Student: The site on our target, a GyrI-like small molecule binding domain-containing protein from unclassified Euryarchaeota, mixes greasy side chains, charges and exposed backbone across helix and strand. How can a nanobody satisfy them together?
The target: MVVVIWKADFDGDEKQLARVNELFEESAKAVGAKVDGPYYPQDASLMYLMWTKAYEDMNRSGRIFLQKATKEKLPITPLRYEIAVTPKEFWGK
The starting nanobody, numbered sequentially along its chain: QVQLQESGGGLVQAGGSLRLSCAASGSISSDNSVTWYRQAPGKQREWVATMLSFDMVFYASSVEGRFTLSRDNAKNTVYLQMNSLKPEDTAVYYCNLYQRKKQYWGQGTQVTVSS

Backbone model:
Amino acid sequence: MVVVIWKADFDGDEKQLARVNELFEESAKAVGAKVDGPYYPQDASLMYLMWTKAYEDMNRSGRIFLQKATKEKLPITPLRYEIAVTPKEFWGK
Amino acid sequence: QVQLQESGGGLVQAGGSLRLSCAASGSISSDNSVTWYRQAPGKQREWVATMLSFDMVFYASSVEGRFTLSRDNAKNTVYLQMNSLKPEDTAVYYCNLYQRKKQYWGQGTQVTVSS
């Protein structure tokens, strides 16, 4: 299992933000990922937590999001995808 | 202040390859994202690929497996290696750097793929 911390900046209105949040959830659902958020951290406009079975699922979710957000001209800029693994996966047990 | 310079575009036959470069000058943050977009005449700008911190890379489905995004931090340059080019890849390619809540754009480089 891969834990993903996604952070992005946003420079739009409330309606566009609601659409960004919908799109992130749609993109995660399309790959069977679980999500938690949105959160509003101090070092970015937006943060989500996502749990995927594999790195490739996280990558595919990000692709779906970026392609649609660009097509819809949403004022969102992804900053970071930070990846963590569980202690069990880290230690190989 | 950051300035971006794209290079490496040109004319190539279908099936060929090109490598685009996006060289940045000025103060570059470690917390940035670099995106390639492309735009063909009469069409909407299309997302191609994005590189985030720690070299996390995402590709549009239309280019995945054919294009590779990489970075040389010593030269502040990002590369887009484009293989197996198709006529539908014909466009002006733009590099975008986002850092410190500002976007910086290059002037674009033309890629033309003949059939």

Tutor: Take each step against the reference, the best design so far. Every structure and outcome here is computed, not measured.

Student: Binder Phe54, in CDR2, has no steady target contact. Does F54D help or hurt?

Tutor: It helps, by prediction, and joins the reference. Asp54 meets target Tyr81 and hydrogen-bonds to its backbone, while binder Ser53 gains bonds to target Leu79's backbone. Some contacts elsewhere fade, but a small polar residue probably suits this strand edge better.

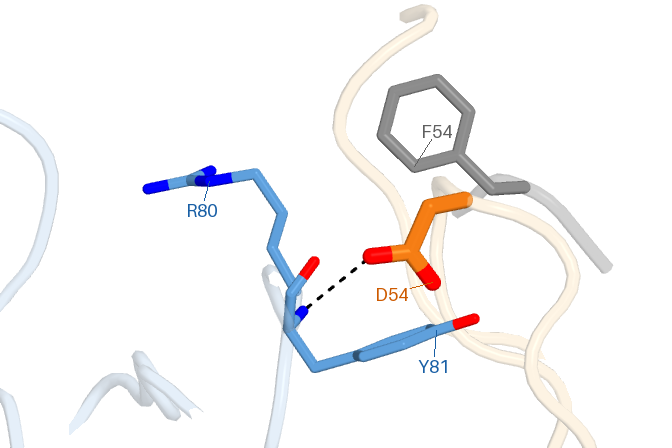
F54D near target Arg80 and Tyr81, with the old side chain gray, the new orange and target residues blue. Throughout, dashed lines are the polar contacts of just the one model drawn; the discussion ignores those that don't recur across predictions.

Student: Binder Phe58, in CDR2, rests against the target's helical Asn59, Gly62 and Leu66. Does F58L leave binding intact?

Tutor: No, predicted binding falls sharply. Leucine reaches the same residues, but perhaps cannot cover the flat patch at glycine as a ring does.

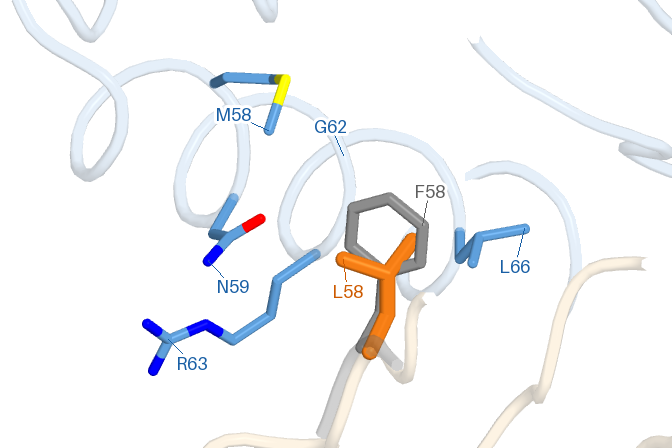
F58L beside target Met58, Asn59, Gly62, Arg63 and Leu66.

Student: Binder Asn32, in CDR1, grazes target Leu79. Is N32S bad news?

Tutor: No, the prediction is neutral, so Asn32 stays. Serine makes no lasting contact. Binder Ser53's bonds and Asp31's salt bridge to target Arg80 disappear, possibly offset by new hydrogen bonds to target Gln67 and Thr77.

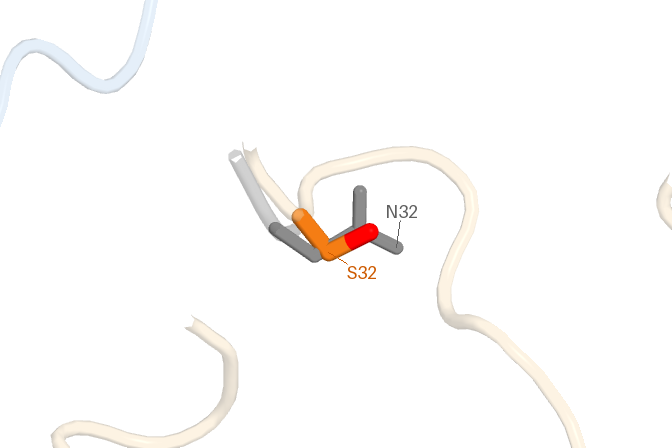
N32S, with no target residue close enough to draw.

Student: Binder Met56, in CDR2, nestles against target Met58 and Tyr81. Does the nanobody bind better with M56W?

Tutor: No, much worse in the model. Tryptophan additionally reaches target Tyr55 and Ile83, but binder Val57 loses its backbone bond to target Asn59. The rigid bulk may displace the loop.

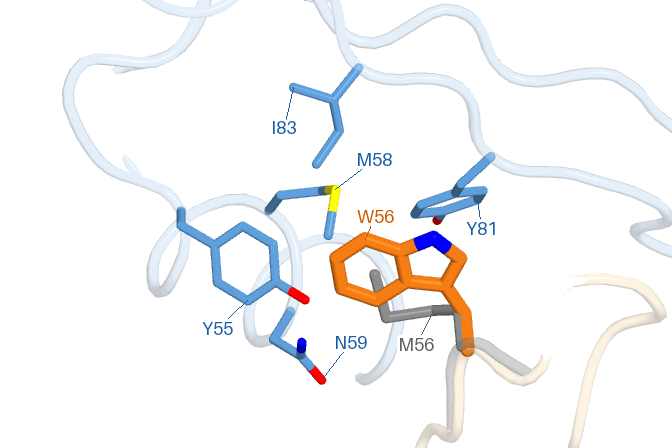
M56W among target Tyr55, Met58, Asn59, Tyr81 and Ile83.

Student: Binder Ser53 bonds to target Leu79's backbone. Binder Tyr98, in CDR3, hydrogen-bonds to target Asp9 and lies against Thr77 and Leu79. What would you expect from S53N with Y98F?

Tutor: Expect far weaker binding. No reliable complex emerges, and this step cannot separate the edits.

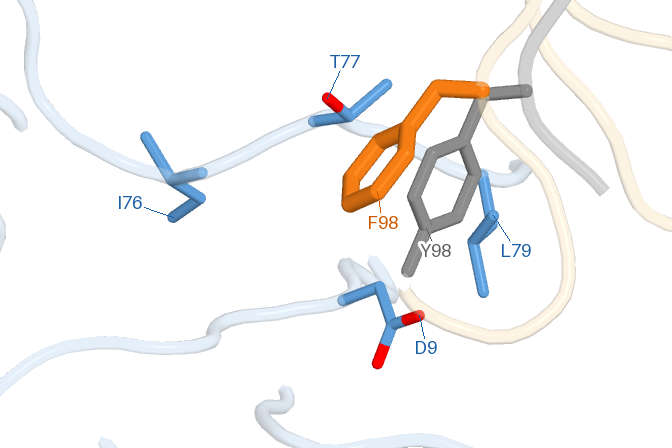
Y98F near target Asp9, Ile76, Thr77 and Leu79.

Student: Binder Asp31 pairs with target Arg80, and Asp54 with target Tyr81's backbone. I claim D31Q with D54M beats the reference. Agree?

Tutor: Disagree; predicted binding is far worse, with no trustworthy placement. Removing negative charges near an arginine might matter, but neither edit can be singled out.

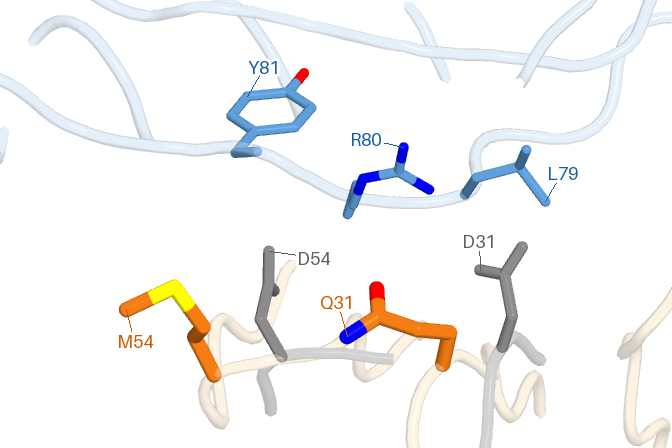
D54M and D31Q by target Leu79, Arg80 and Tyr81.

Student: Binder Thr50, in CDR2, only brushes target Leu66. Does T50P help or hurt?

Tutor: It hurts badly in the prediction, leaving the docking uncertain. So faint a contact explains little; proline may distort the backbone supporting CDR2.

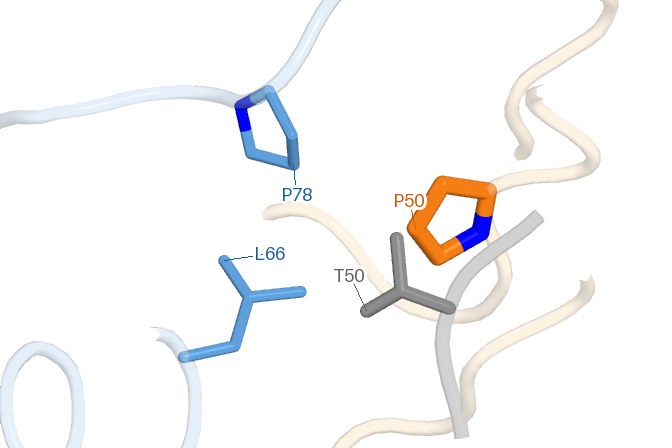
T50P near target Leu66 and Pro78.

Student: Back to binder Phe58, over target Asn59, Gly62 and Leu66. Does F58W leave binding intact?

Tutor: No, modelled binding is severely impaired. Tryptophan adds target Arg63, while binder Ser53 loses its bonds to target Leu79. With leucine also disfavored, the site seems to select for size and shape.

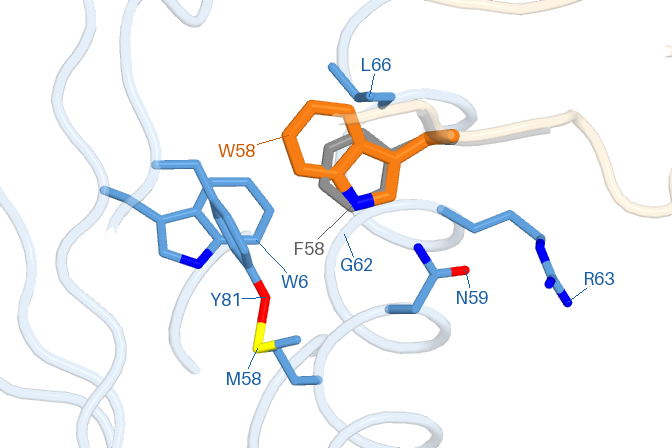
F58W among target Trp6, Met58, Asn59, Gly62, Arg63, Leu66 and Tyr81.

Student: Binder Asp54 holds target Tyr81's backbone. Is D54P bad news?

Tutor: Yes, predicted binding suffers greatly. Proline makes no stable contact, and binder Ser33 and Ser53 release the backbone of target Pro78 and Leu79. It probably bends the loop away from the strand.

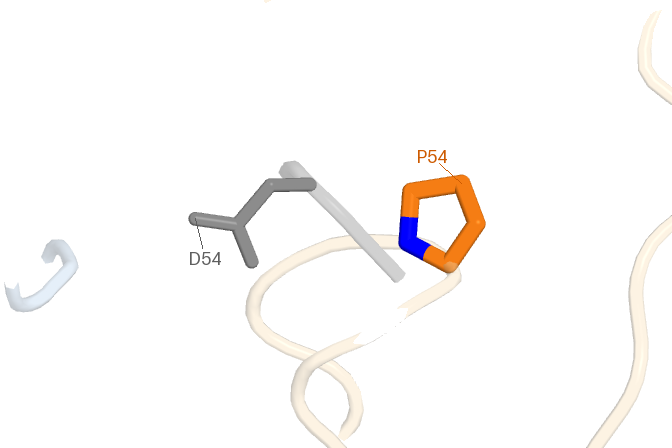
D54P, with the old binder laid onto the new pose and no target residue close enough to draw.

Student: Binder Tyr98 touches target Asp9, Thr77 and Leu79. Does the nanobody bind better with Y98F alone?

Tutor: No, far worse by prediction, without a dependable pose. Only the hydroxyl is removed, so its bond to Asp9 looks important. This edit could account for the earlier paired result, leaving S53N's effect unknown.

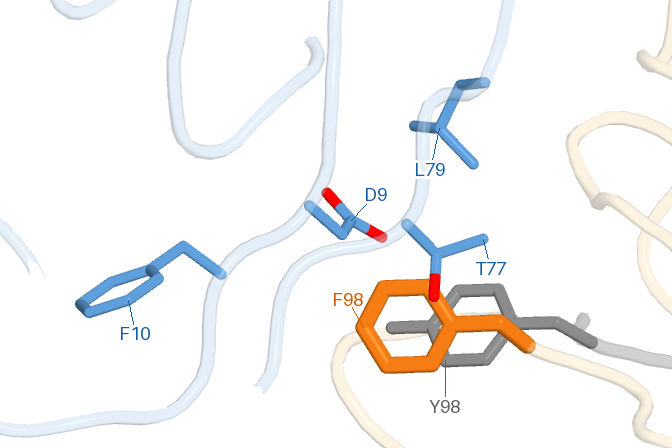
Y98F beside target Asp9, Phe10, Thr77 and Leu79.

Student: Binder Ser53 hydrogen-bonds to target Leu79's backbone, partly through its own. What would you expect from S53P?

Tutor: Expect stronger binding; Pro53 enters the reference. It merely skims Leu79, binder Ser33 and Asp54 lose their bonds to target backbone, and binder Leu52 leaves target Pro78. Contacts don't explain the gain. Perhaps proline stiffens the loop in a useful shape.

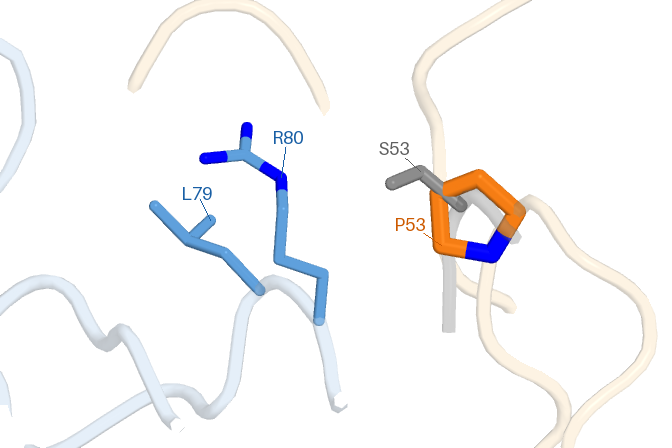
S53P beside target Leu79 and Arg80.

Student: Binder Val57's backbone bonds to target Asn59, and Gln103, in CDR3, hardly reaches target Thr77. I claim V57I with Q103H binds better. Agree?

Tutor: Agree, as predicted, and both are carried forward. Ile57 keeps the backbone bond, and His103 settles against Thr77 with a hydrogen bond. Binder Leu52 and Met56 gain contact with target Pro78 and Tyr81, respectively. The fit looks snugger, though neither edit earns separate credit.

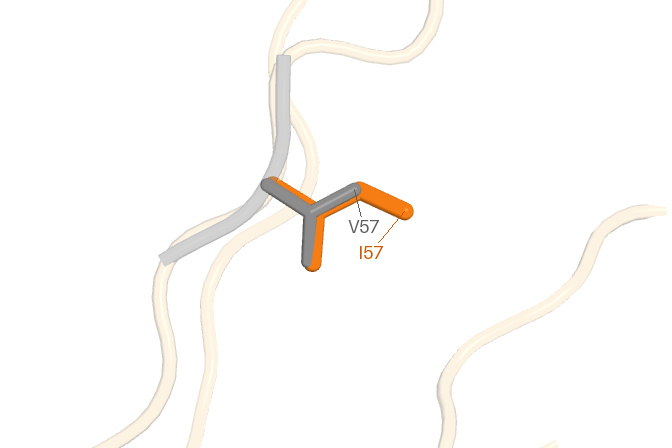
V57I, with no target residue close enough to draw.

Student: Binder Tyr59, in CDR2, bonds through its backbone to target Arg63. Does Y59V help or hurt?

Tutor: Neither, in the model, so Tyr59 remains. Valine keeps only a glancing contact with Arg63, suggesting that the ring and the bond contribute little.

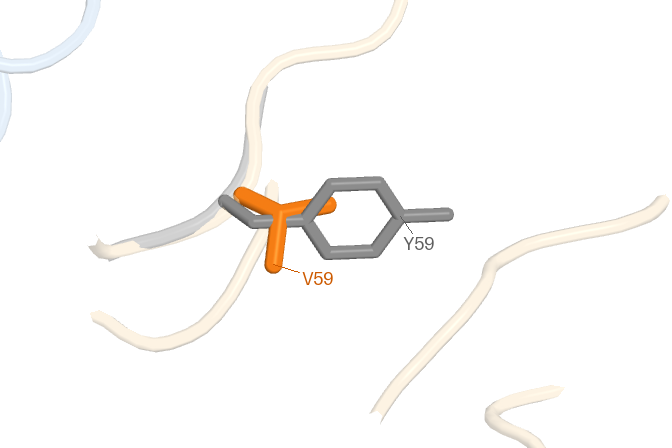
Y59V, with no target residue near enough to show.

Student: Binder Leu52, in CDR2, lies along target Pro78, Leu79, Arg80 and Tyr81, while Tyr59 bonds to target Arg63. Does L52E with Y59F leave binding intact?

Tutor: No, predicted binding drops steeply, and no convincing pose remains. Burying a charge in leucine's place is the likelier cause, since position 59 tolerates valine, but neither edit is isolated.

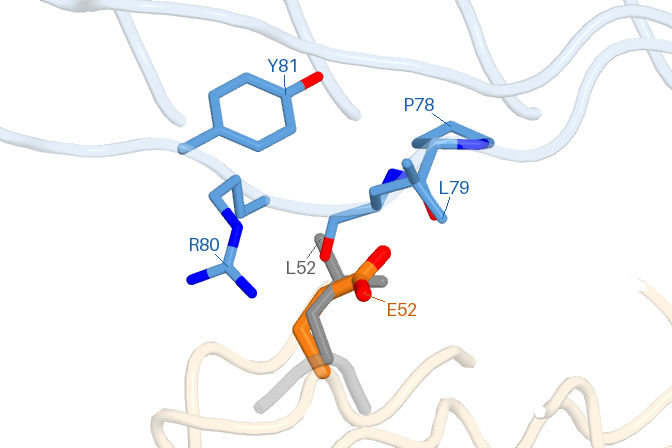
L52E by target Pro78, Leu79, Arg80 and Tyr81, with the variant laid onto the earlier design's pose.

Student: Binder Ile57 bonds to target Asn59, and Phe58 now contacts target Met58, Asn59, Gly62, Leu66 and Tyr81. Is I57N with F58H bad news?

Tutor: Yes, computed binding suffers heavily. Binder Asn57 loses the backbone bond; His58 hydrogen-bonds to target Tyr81 but leaves Met58. Polar replacements may weaken hydrophobic packing, though either edit could be responsible.

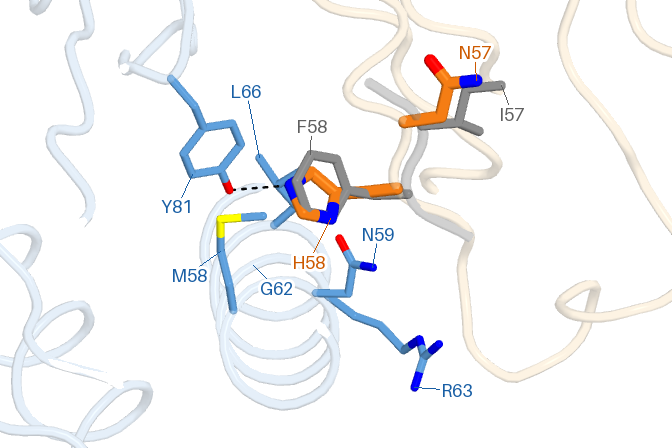
F58H and I57N near target Met58, Asn59, Gly62, Arg63, Leu66 and Tyr81.

Student: Binder Tyr98 still bonds to target Asp9 and leans on Thr77 and Leu79. Does the nanobody bind better with Y98N?

Tutor: No, it is predicted to be much worse, with no credible docking. Asparagine can donate hydrogen bonds but probably lacks tyrosine's reach and packing surface.

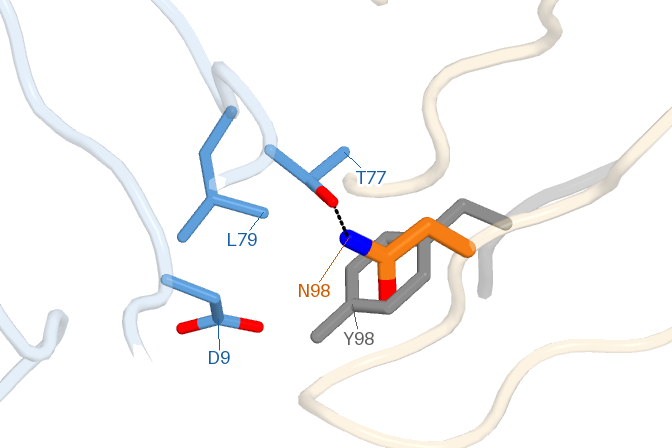
Y98N near target Asp9, Thr77 and Leu79.

Student: Which design comes out best?

Tutor: The one carrying S53P, F54D, V57I and Q103H, with a confidently modelled interface and far better predicted binding than the start: QVQLQESGGGLVQAGGSLRLSCAASGSISSDNSVTWYRQAPGKQREWVATMLPDDMIFYASSVEGRFTLSRDNAKNTVYLQMNSLKPEDTAVYYCNLYQRKKHYWGQGTQVTVSS

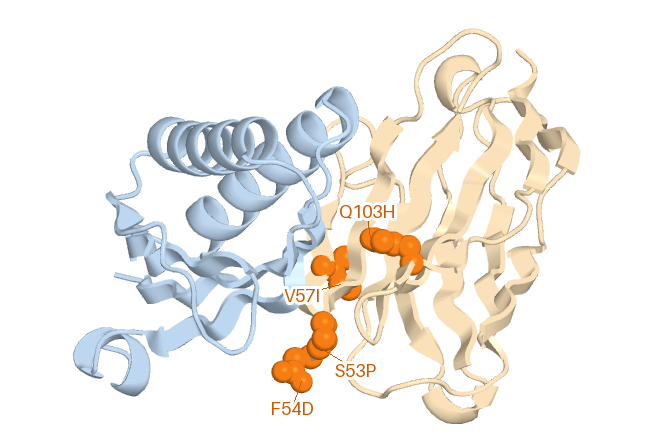
The final complex, with the target pale blue, the binder pale orange and side chains that differ from the start as orange spheres.

Student: So what does this target want?

Tutor: The predictions favor a closely fitted hydrophobic center: binder Phe58 over the helix at target Gly62, flexible Met56 against target Met58 and Tyr81, and probably Leu52 along the strand. Binder Tyr98 appears to need both its ring and its hydroxyl, which meets target Asp9. Proline at binder position 53 and aspartate at 54 are favored, as are Ile57 and His103 together.

Binder framework residues Tyr37, Gln44 and Trp47 cover the target's helix, and binder Asp31 and Glu64 pair with target Arg80 and Arg63, though none is varied alone. Binder positions 32 and 59 look tolerant.

In the binder, the predictions argue against tryptophan at 56, resizing Phe58, replacing Tyr98, and proline at 50 or 54. More tentatively, avoid charge at 52 and polar residues at both 57 and 58. Here, matching shape seems to matter more than adding contacts.